Target, the DUF1376 domain-containing protein from Agrobacterium vitis: MSKRLAYHRRYHAEALEGFRGLTLEQRGAYQTILDLIYDNGGPLEYRERWLAGQLNCSVRKARSLVTDLVELGKLYVSDDHMIANRRADIELLDARAVYDATSRAAAEREERKRATKHTDFAPAGRHRKN

Starting minibinder: QEMSDEEFEEMLERLTKEIEELADEEELKEVERYVAKMRSLKLSPKEKFAVRGFLSSLLRELKRKAAQ

The two are predicted to dock like this:
């Protein structure tokens, strides 16, 4: 499972522009699906019954809302039946890049620490007046 | 069904060429930035499909706009 993104920066003007032209139901579905994508750490498997449960609506309503959002260019369904959003794709990619860089730096720091620890313990015993 | 590195590069070349024909200057810049960032990572097979999905979705939107 991909690493979830528990939070991200959200610029209000961009969000409001993203909602332009959506009905209240469409906006609610859109926001919920975006949160599900971020919580999943990537695109969602398009399972209609599962999604209807997440949206707390009928399967027919969920299907209609996804269809609307795809037609409006807010979501897309990939060839492997995954629901995604291009902005979320970018945000998740950016978050992954930061995570990978941080993890690499931490691993390198541990390697230097381990090497230093070996040197410190061995030569320190000789340098102490024992 | 994994996408090979050769299939991935072929797909990228194909989709970016189509996008170049329809996109304005800012849209092209965004695509180039996205592709460059994806190439800086070691992509899993699942991530290669995600890249295809992203570009295909953008291309579909550009074609829709051009038809209006």
């Amino acid at each position: 499972m991909s690493k979830r993104l528990a939070y991200h920066r959200r610029y209000h003007a961009e969000a409001l522009e993203g909602f332009r032209g959506l009905t209240l139901e469409q906006r609610g579905a859109y926001q919920t699906i975006l949160d599900l994508i971020y919580d999943n750490g990537g695109p969602l498997e398009y399972r209609e019954r599962w999604l209807a449960g997440q949206l707390n609506c009928s399967v027919r309503k969920a299907r209609s809302l996804v269809t609307d959002l795809v037609e409006l260019g807010k979501l897309y369904v990939s060839d492997d039946h995954m629901i995604a959003n291009r902005r979320a794709d970018i945000e998740l990619l950016d978050a992954r890049a930061v995570y990978d860089a941080t993890s690499r730096a931490a691993a390198e720091r541990e390697e230097r620490k381990r090497a230093t620890k070996h040197t410190d313990f061995a030569p320190a015993g000789r340098h102490r007046k024992n | 069904q994994e996408m090979s590195d050769e299939e991935f590069e072929e797909m990228l070349e194909r989709l970016t060429k189509e996008i170049e024909e329809l996109a304005d200057e800012e849209e092209l810049k965004e695509v180039e930035r996205y592709v460059a960032k994806m190439r800086s990572l070691k992509l899993s097979p699942k991530e290669k499909f995600a890249v295809r999905g992203f570009l295909s979705s953008l291309l579909r939107e550009l074609k829709r706009k051009a038809a209006q």

All structures and binding outcomes described here were computed, not measured.

## Step 1: S57W

Ser57, in helix 3 of the binder, lay against target Tyr76 and hydrogen-bonded to target Arg86. Introducing S57W sharply lowered the predicted affinity, and the edit was dropped. The variant could not be placed reliably on the target. Tryptophan was probably too large for a site that had held a small hydroxyl side chain.

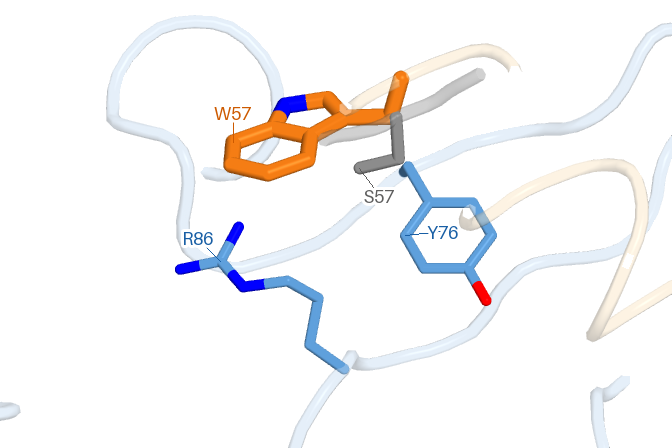
S57W beside target Tyr76 and Arg86, with the old side chain in gray, the new one in orange and target residues in blue. Dashes in these pictures mark polar contacts in a single prediction; the text follows the consensus of the predictions, so the two can differ.

## Step 2: F54G

Binder Phe54, in helix 3, packed against target Arg86, Asp89 and Ile90 and made a backbone hydrogen bond with target Tyr76. F54G was expected to weaken binding relative to the starting design, which was retained. No dependable binding mode emerged. Glycine presumably gave up the ring's packing and may also have loosened the helix.

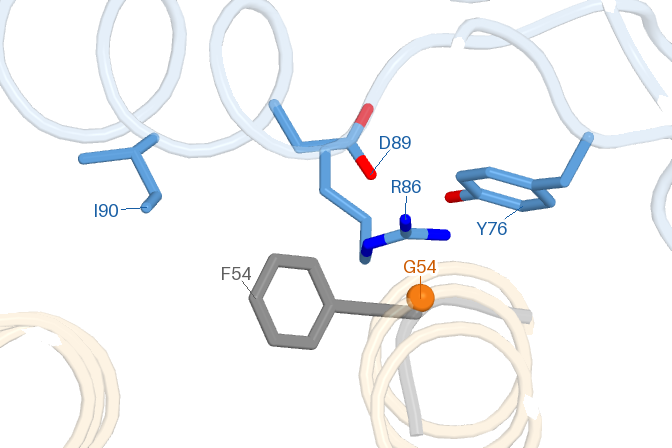
F54G with target Tyr76, Arg86, Asp89 and Ile90.

## Step 3: G53Y

Gly53, in binder helix 3, only grazed target Tyr76. Carrying G53Y, the design was predicted to bind far more weakly than the start and was set aside. Its position on the target was uncertain. The helix may have passed too close to the target here to admit a large side chain.

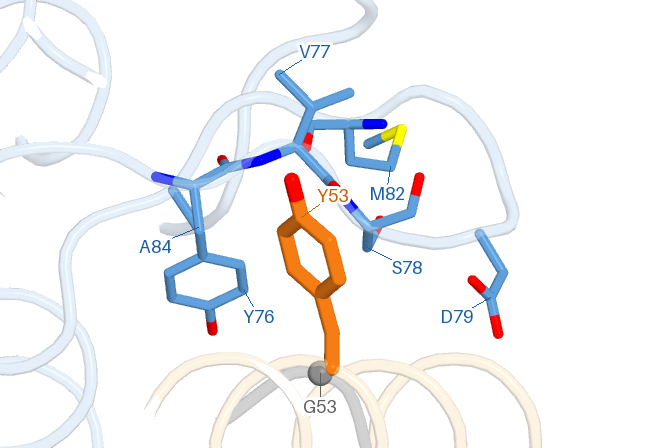
G53Y laid onto the earlier design's pose, with target Tyr76, Val77, Ser78, Asp79, Met82 and Ala84.

## Step 4: F54K

This edit put lysine in place of the binder ring that rested on target Arg86, Asp89 and Ile90. Introducing F54K greatly reduced the computed affinity, so phenylalanine stayed. The modelled complex was unreliable, but a flexible, charged chain was probably a poor substitute for a flat ring, particularly beside the target's positive Arg86.

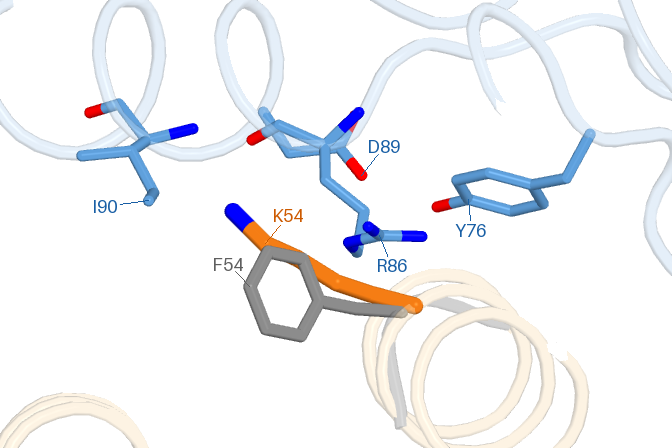
F54K laid onto the earlier design's pose, with target Tyr76, Arg86, Asp89 and Ile90.

## Step 5: F54A

F54A cut the same binder ring, which met target Arg86, Asp89 and Ile90, back to a methyl group. The prediction was weaker binding, and the edit was rejected. No well-defined complex was obtained. Because alanine favors helices, lost packing explained both this result and the glycine result better than helix flexibility did.

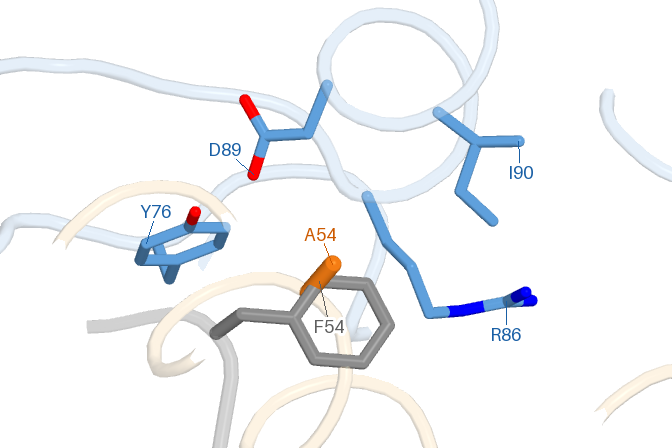
F54A with target Tyr76, Arg86, Asp89 and Ile90.

## Step 6: R64H

Binder Arg64, near the end of helix 3, made marginal contact with target Glu71. With R64H, the design was predicted to bind about as well as the start, which remained the best design so far. His64 had no persistent contact, and the salt bridge from binder Arg52 to target Asp79 disappeared. Neither lost interaction appeared to contribute much.

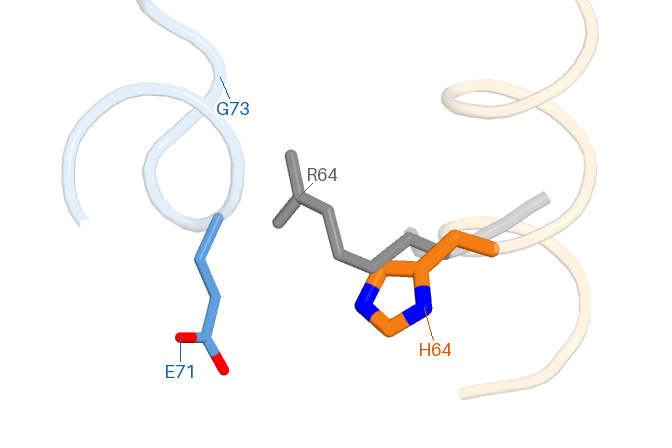
R64H with target Glu71 and Gly73.

## Step 7: F54I

F54I placed an aliphatic side chain where the binder's ring had met target Arg86, Asp89 and Ile90. Introducing it lowered the modelled affinity steeply, and it was not kept. The variant found no convincing placement. Hydrophobicity alone was apparently insufficient, and isoleucine, which branches next to the backbone, may have had an unsuitable shape.

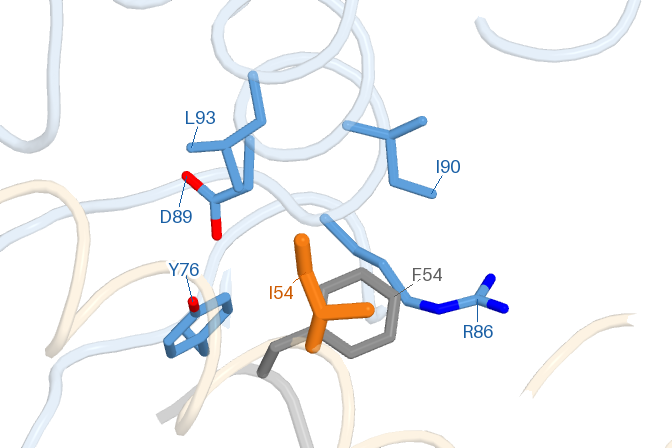
F54I with target Tyr76, Arg86, Asp89, Ile90 and Leu93.

## Step 8: E47D

Glu47, in binder helix 3, formed a salt bridge with target Arg96. E47D was expected to strengthen binding, and the variant became the best design so far. Asp47 kept the bridge, while binder loop residue Leu41 gained packing against target Ala97 and Asp100. The shorter acid may have let the loop settle against the target helix.

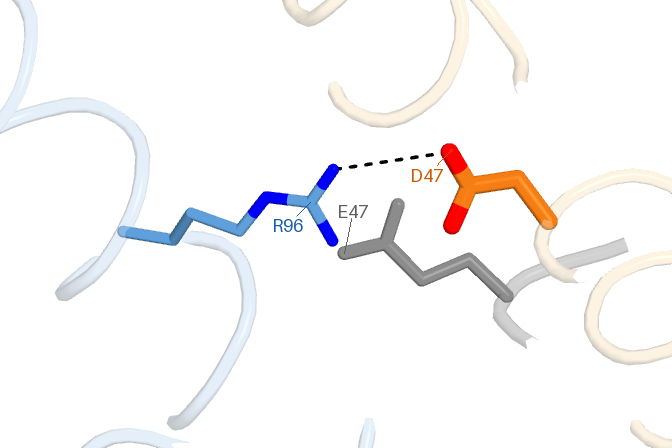
E47D with target Arg96.

## Step 9: L58A

Binder Leu58, in helix 3, rested against target Arg86. Carrying L58A, the design was predicted to bind more strongly than the best design so far, and the edit was carried forward with E47D.

Ala58 still packed against Arg86, suggesting that leucine's extra bulk was unhelpful. Binder Leu41 lost its contacts with target Ala97 and Asp100, and binder Asp47 lost its bridge to target Arg96, so the contacts did not explain the gain.

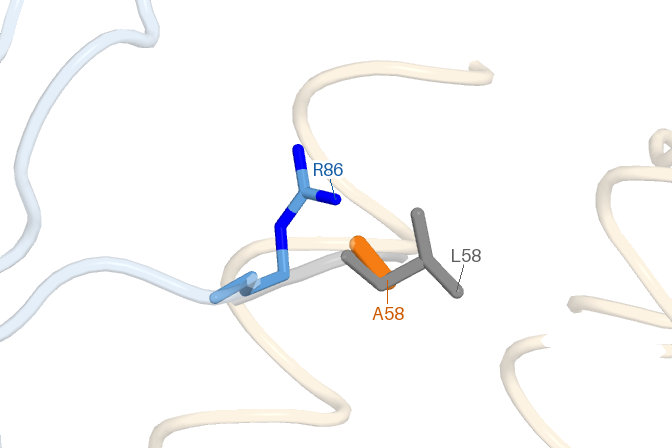
L58A with target Arg86.

## Step 10: D47E

Binder Asp47 now had no stable target contact, and D47E restored the original glutamate. Introducing it lowered the predicted affinity, so aspartate was retained. Glu47 did re-form the salt bridge with target Arg96. Aspartate was thus favored with either leucine or alanine at binder position 58, for a reason the bridge did not account for.

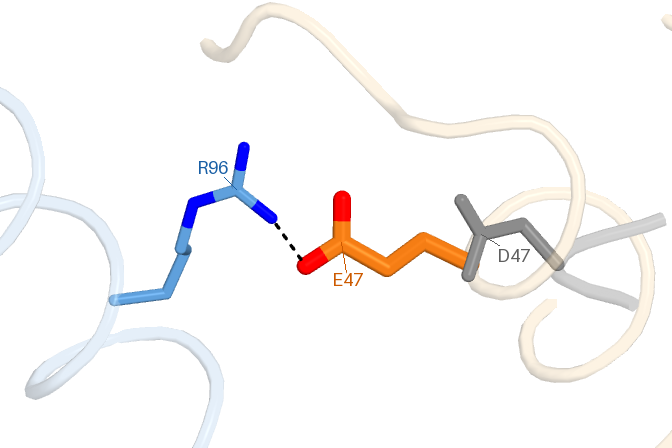
D47E with target Arg96.

## Step 11: F49R

Phe49, in binder helix 3, brushed the target's loop residues Asp79 and Asp80. F49R was expected to leave binding essentially unchanged and was not adopted. Arg49 formed a salt bridge with Asp80, and binder Asp47 regained its bridge to target Arg96. The cost of taking these charges out of water may have offset their attraction.

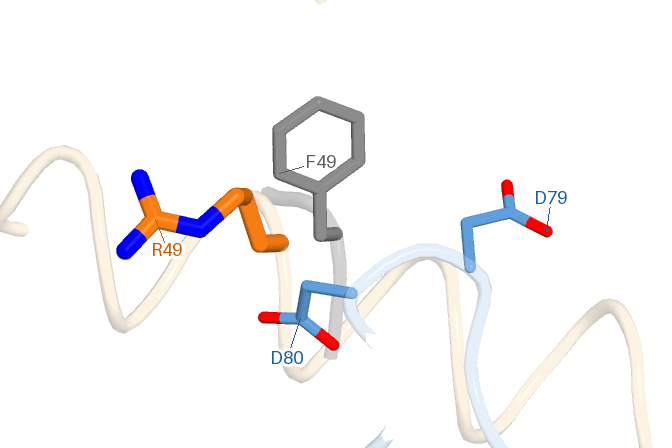
F49R with target Asp79 and Asp80.

## Step 12: M38A

Met38, in binder helix 2, packed against target Leu93. With M38A, the design was predicted to bind far more strongly than the best design so far, and the edit joined E47D and L58A.

Ala38 scarcely reached Leu93, but binder Tyr34 gained packing against target Asp89, and binder Lys37 against target Asp94 and Ala97. Binder Arg52 lost its bridge to target Asp79, and binder Ala58 its packing against target Arg86. Methionine had probably acted as a wedge, keeping the rest of helix 2 from lying closely along the target helix.

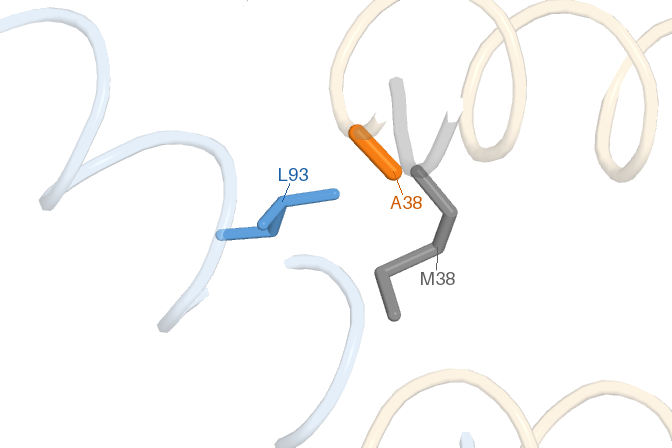
M38A with target Leu93.

## Step 13: R33Y

In the best design so far, Arg33 of helix 2 formed a salt bridge with target Asp94. Introducing R33Y kept the computed affinity about level, and arginine stayed. Tyr33 packed against target Ile90 and Asp94 and hydrogen-bonded to the latter. Packing was lost between binder Leu41 and target Asp100, and between binder Ser57 and target Arg86. Gains and losses apparently balanced.

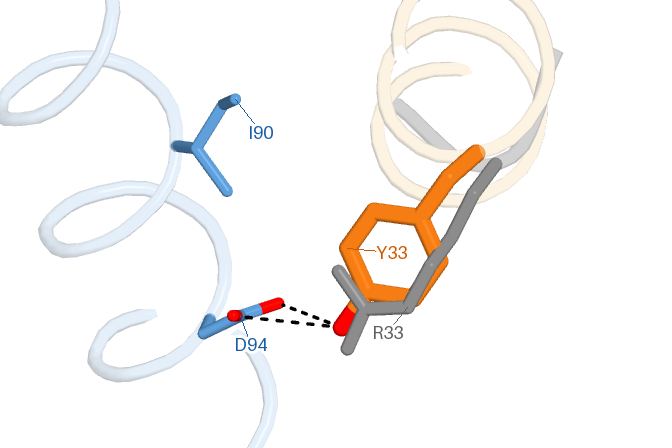
R33Y with target Ile90 and Asp94.

## Step 14: A38Y

Binder Ala38 made only light contact with target Leu93. The prediction for A38Y was much weaker binding, and alanine was kept. Tyr38 packed against Leu93, and binder Arg52 regained its bridge to target Asp79. However, binder Leu41 lost its packing with target Leu93 and Ala97, as did binder Ala50 with target Pro43. Like methionine, tyrosine seemed to make a local contact at the expense of the wider fit.

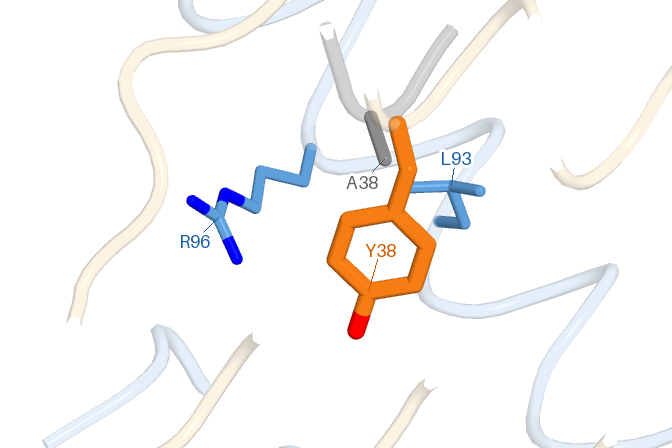
A38Y with target Leu93 and Arg96.

## Step 15: A58D

Ala58, in binder helix 3, now only skimmed target Arg86. Carrying A58D, the design was predicted to bind much like the best design so far and did not replace it. Binder Asp58 and Glu30 both formed salt bridges with Arg86, while binder Ser57 lost its hydrogen bond and packing there. The arginine appeared to have exchanged partners without net benefit.

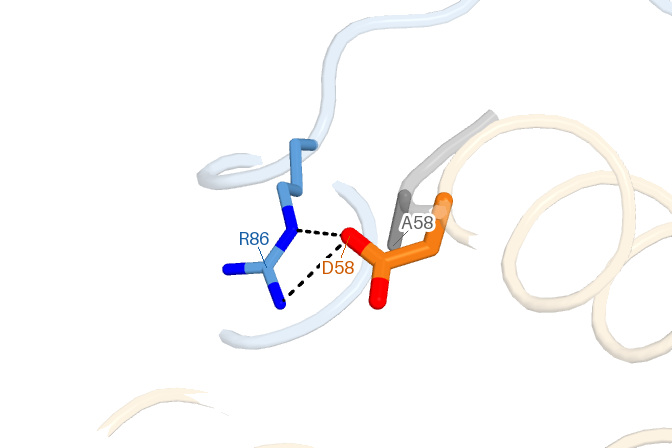
A58D with target Arg86.

## Step 16: F49E

Binder Phe49 by now lay against target Asp80. Introducing F49E left the modelled affinity about the same, and the edit was not retained. Glu49 placed a negative charge near Asp80, and binder Arg52 lost its salt bridge to that residue. Surrounding water may have screened the repulsion.

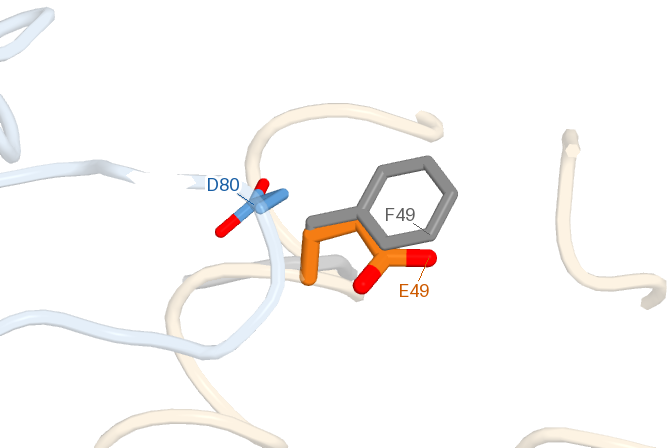
F49E with target Asp80.

## Step 17: F49A

F49A removed the binder ring that rested on target Asp80. Binding was expected to be largely unaffected, and the best design so far stood. Ala49 made only faint contact with Asp80. Together with the arginine and glutamate variants, this suggested that the side chain here contributed little.

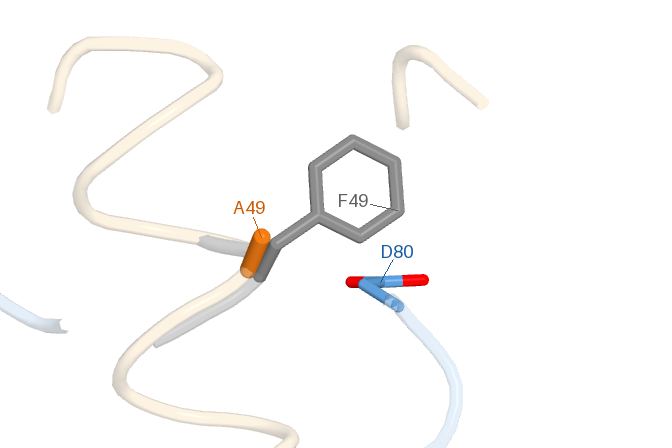
F49A with target Asp80.

## Step 18: F54V

Binder Phe54 still packed against target Arg86, Asp89 and Ile90 and kept its backbone hydrogen bond with target Tyr76. With F54V, predicted binding was far weaker than for the best design so far, and the edit was discarded. No trustworthy arrangement of the complex resulted. Like isoleucine, valine probably combined loss of the ring with awkward branching near the helical backbone.

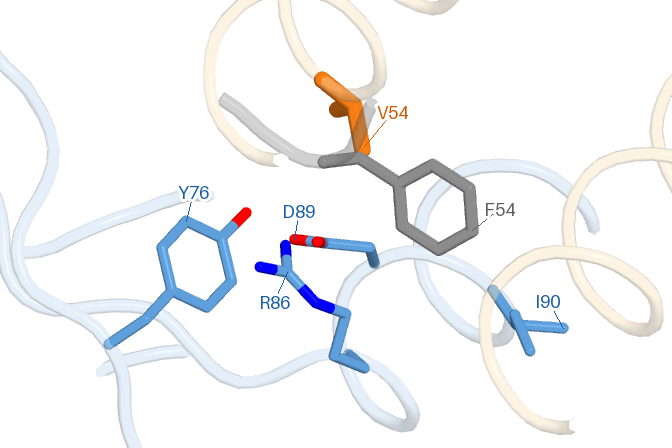
F54V with target Tyr76, Arg86, Asp89 and Ile90.

## Step 19: K37R

Lys37, in binder helix 2, lay along target Leu93, Asp94 and Ala97 and formed a salt bridge with Asp94. Introducing K37R roughly preserved the predicted affinity, and lysine was kept. Arg37 maintained the bridge and the packing against Leu93 and Ala97, suggesting that either long, positive side chain could serve.

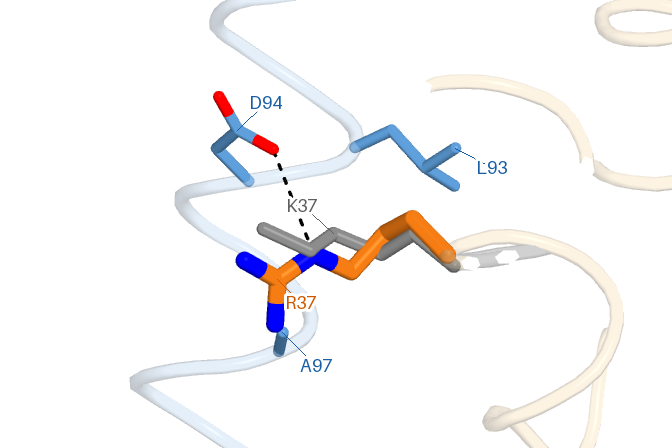
K37R with target Leu93, Asp94 and Ala97.

## Overall best design

The best design carried M38A, E47D and L58A and was predicted to bind far more strongly than the start.

Its sequence: QEMSDEEFEEMLERLTKEIEELADEEELKEVERYVAKARSLKLSPKDKFAVRGFLSSALRELKRKAAQ

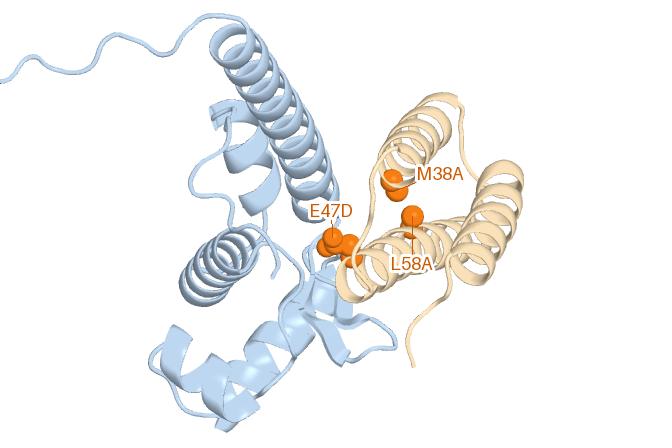
The whole final complex, with the target in pale blue, the binder in pale orange and side chains that differ from the start as orange spheres.

## What the predictions favored

The predictions favored a binder whose helix 3 fitted closely against target Tyr76, Arg86, Asp89 and Ile90. Binder position 54 called for phenylalanine: glycine and alanine were worse, and lysine, isoleucine and valine far worse. Nearby, the small Gly53 and Ser57 were strongly preferred to the aromatic replacement tried at each.

Along the target helix from Asp89 to Asp100, binder Tyr34, Lys37 and Leu41 supplied much of the modelled packing. Of these only position 37 was varied, and lysine or arginine paired with target Asp94 to similar effect. Elsewhere in the binder, shorter side chains were favored: alanine over methionine or tyrosine at 38, aspartate over glutamate at 47, and alanine over leucine at 58, where aspartate was also tolerated.

Binder positions 33, 49 and 64 were indifferent to the edits tried, and added salt bridges brought no predicted gain. The main things to avoid were loss of the binder's Phe54 ring and bulky side chains at its positions 38, 53 and 57.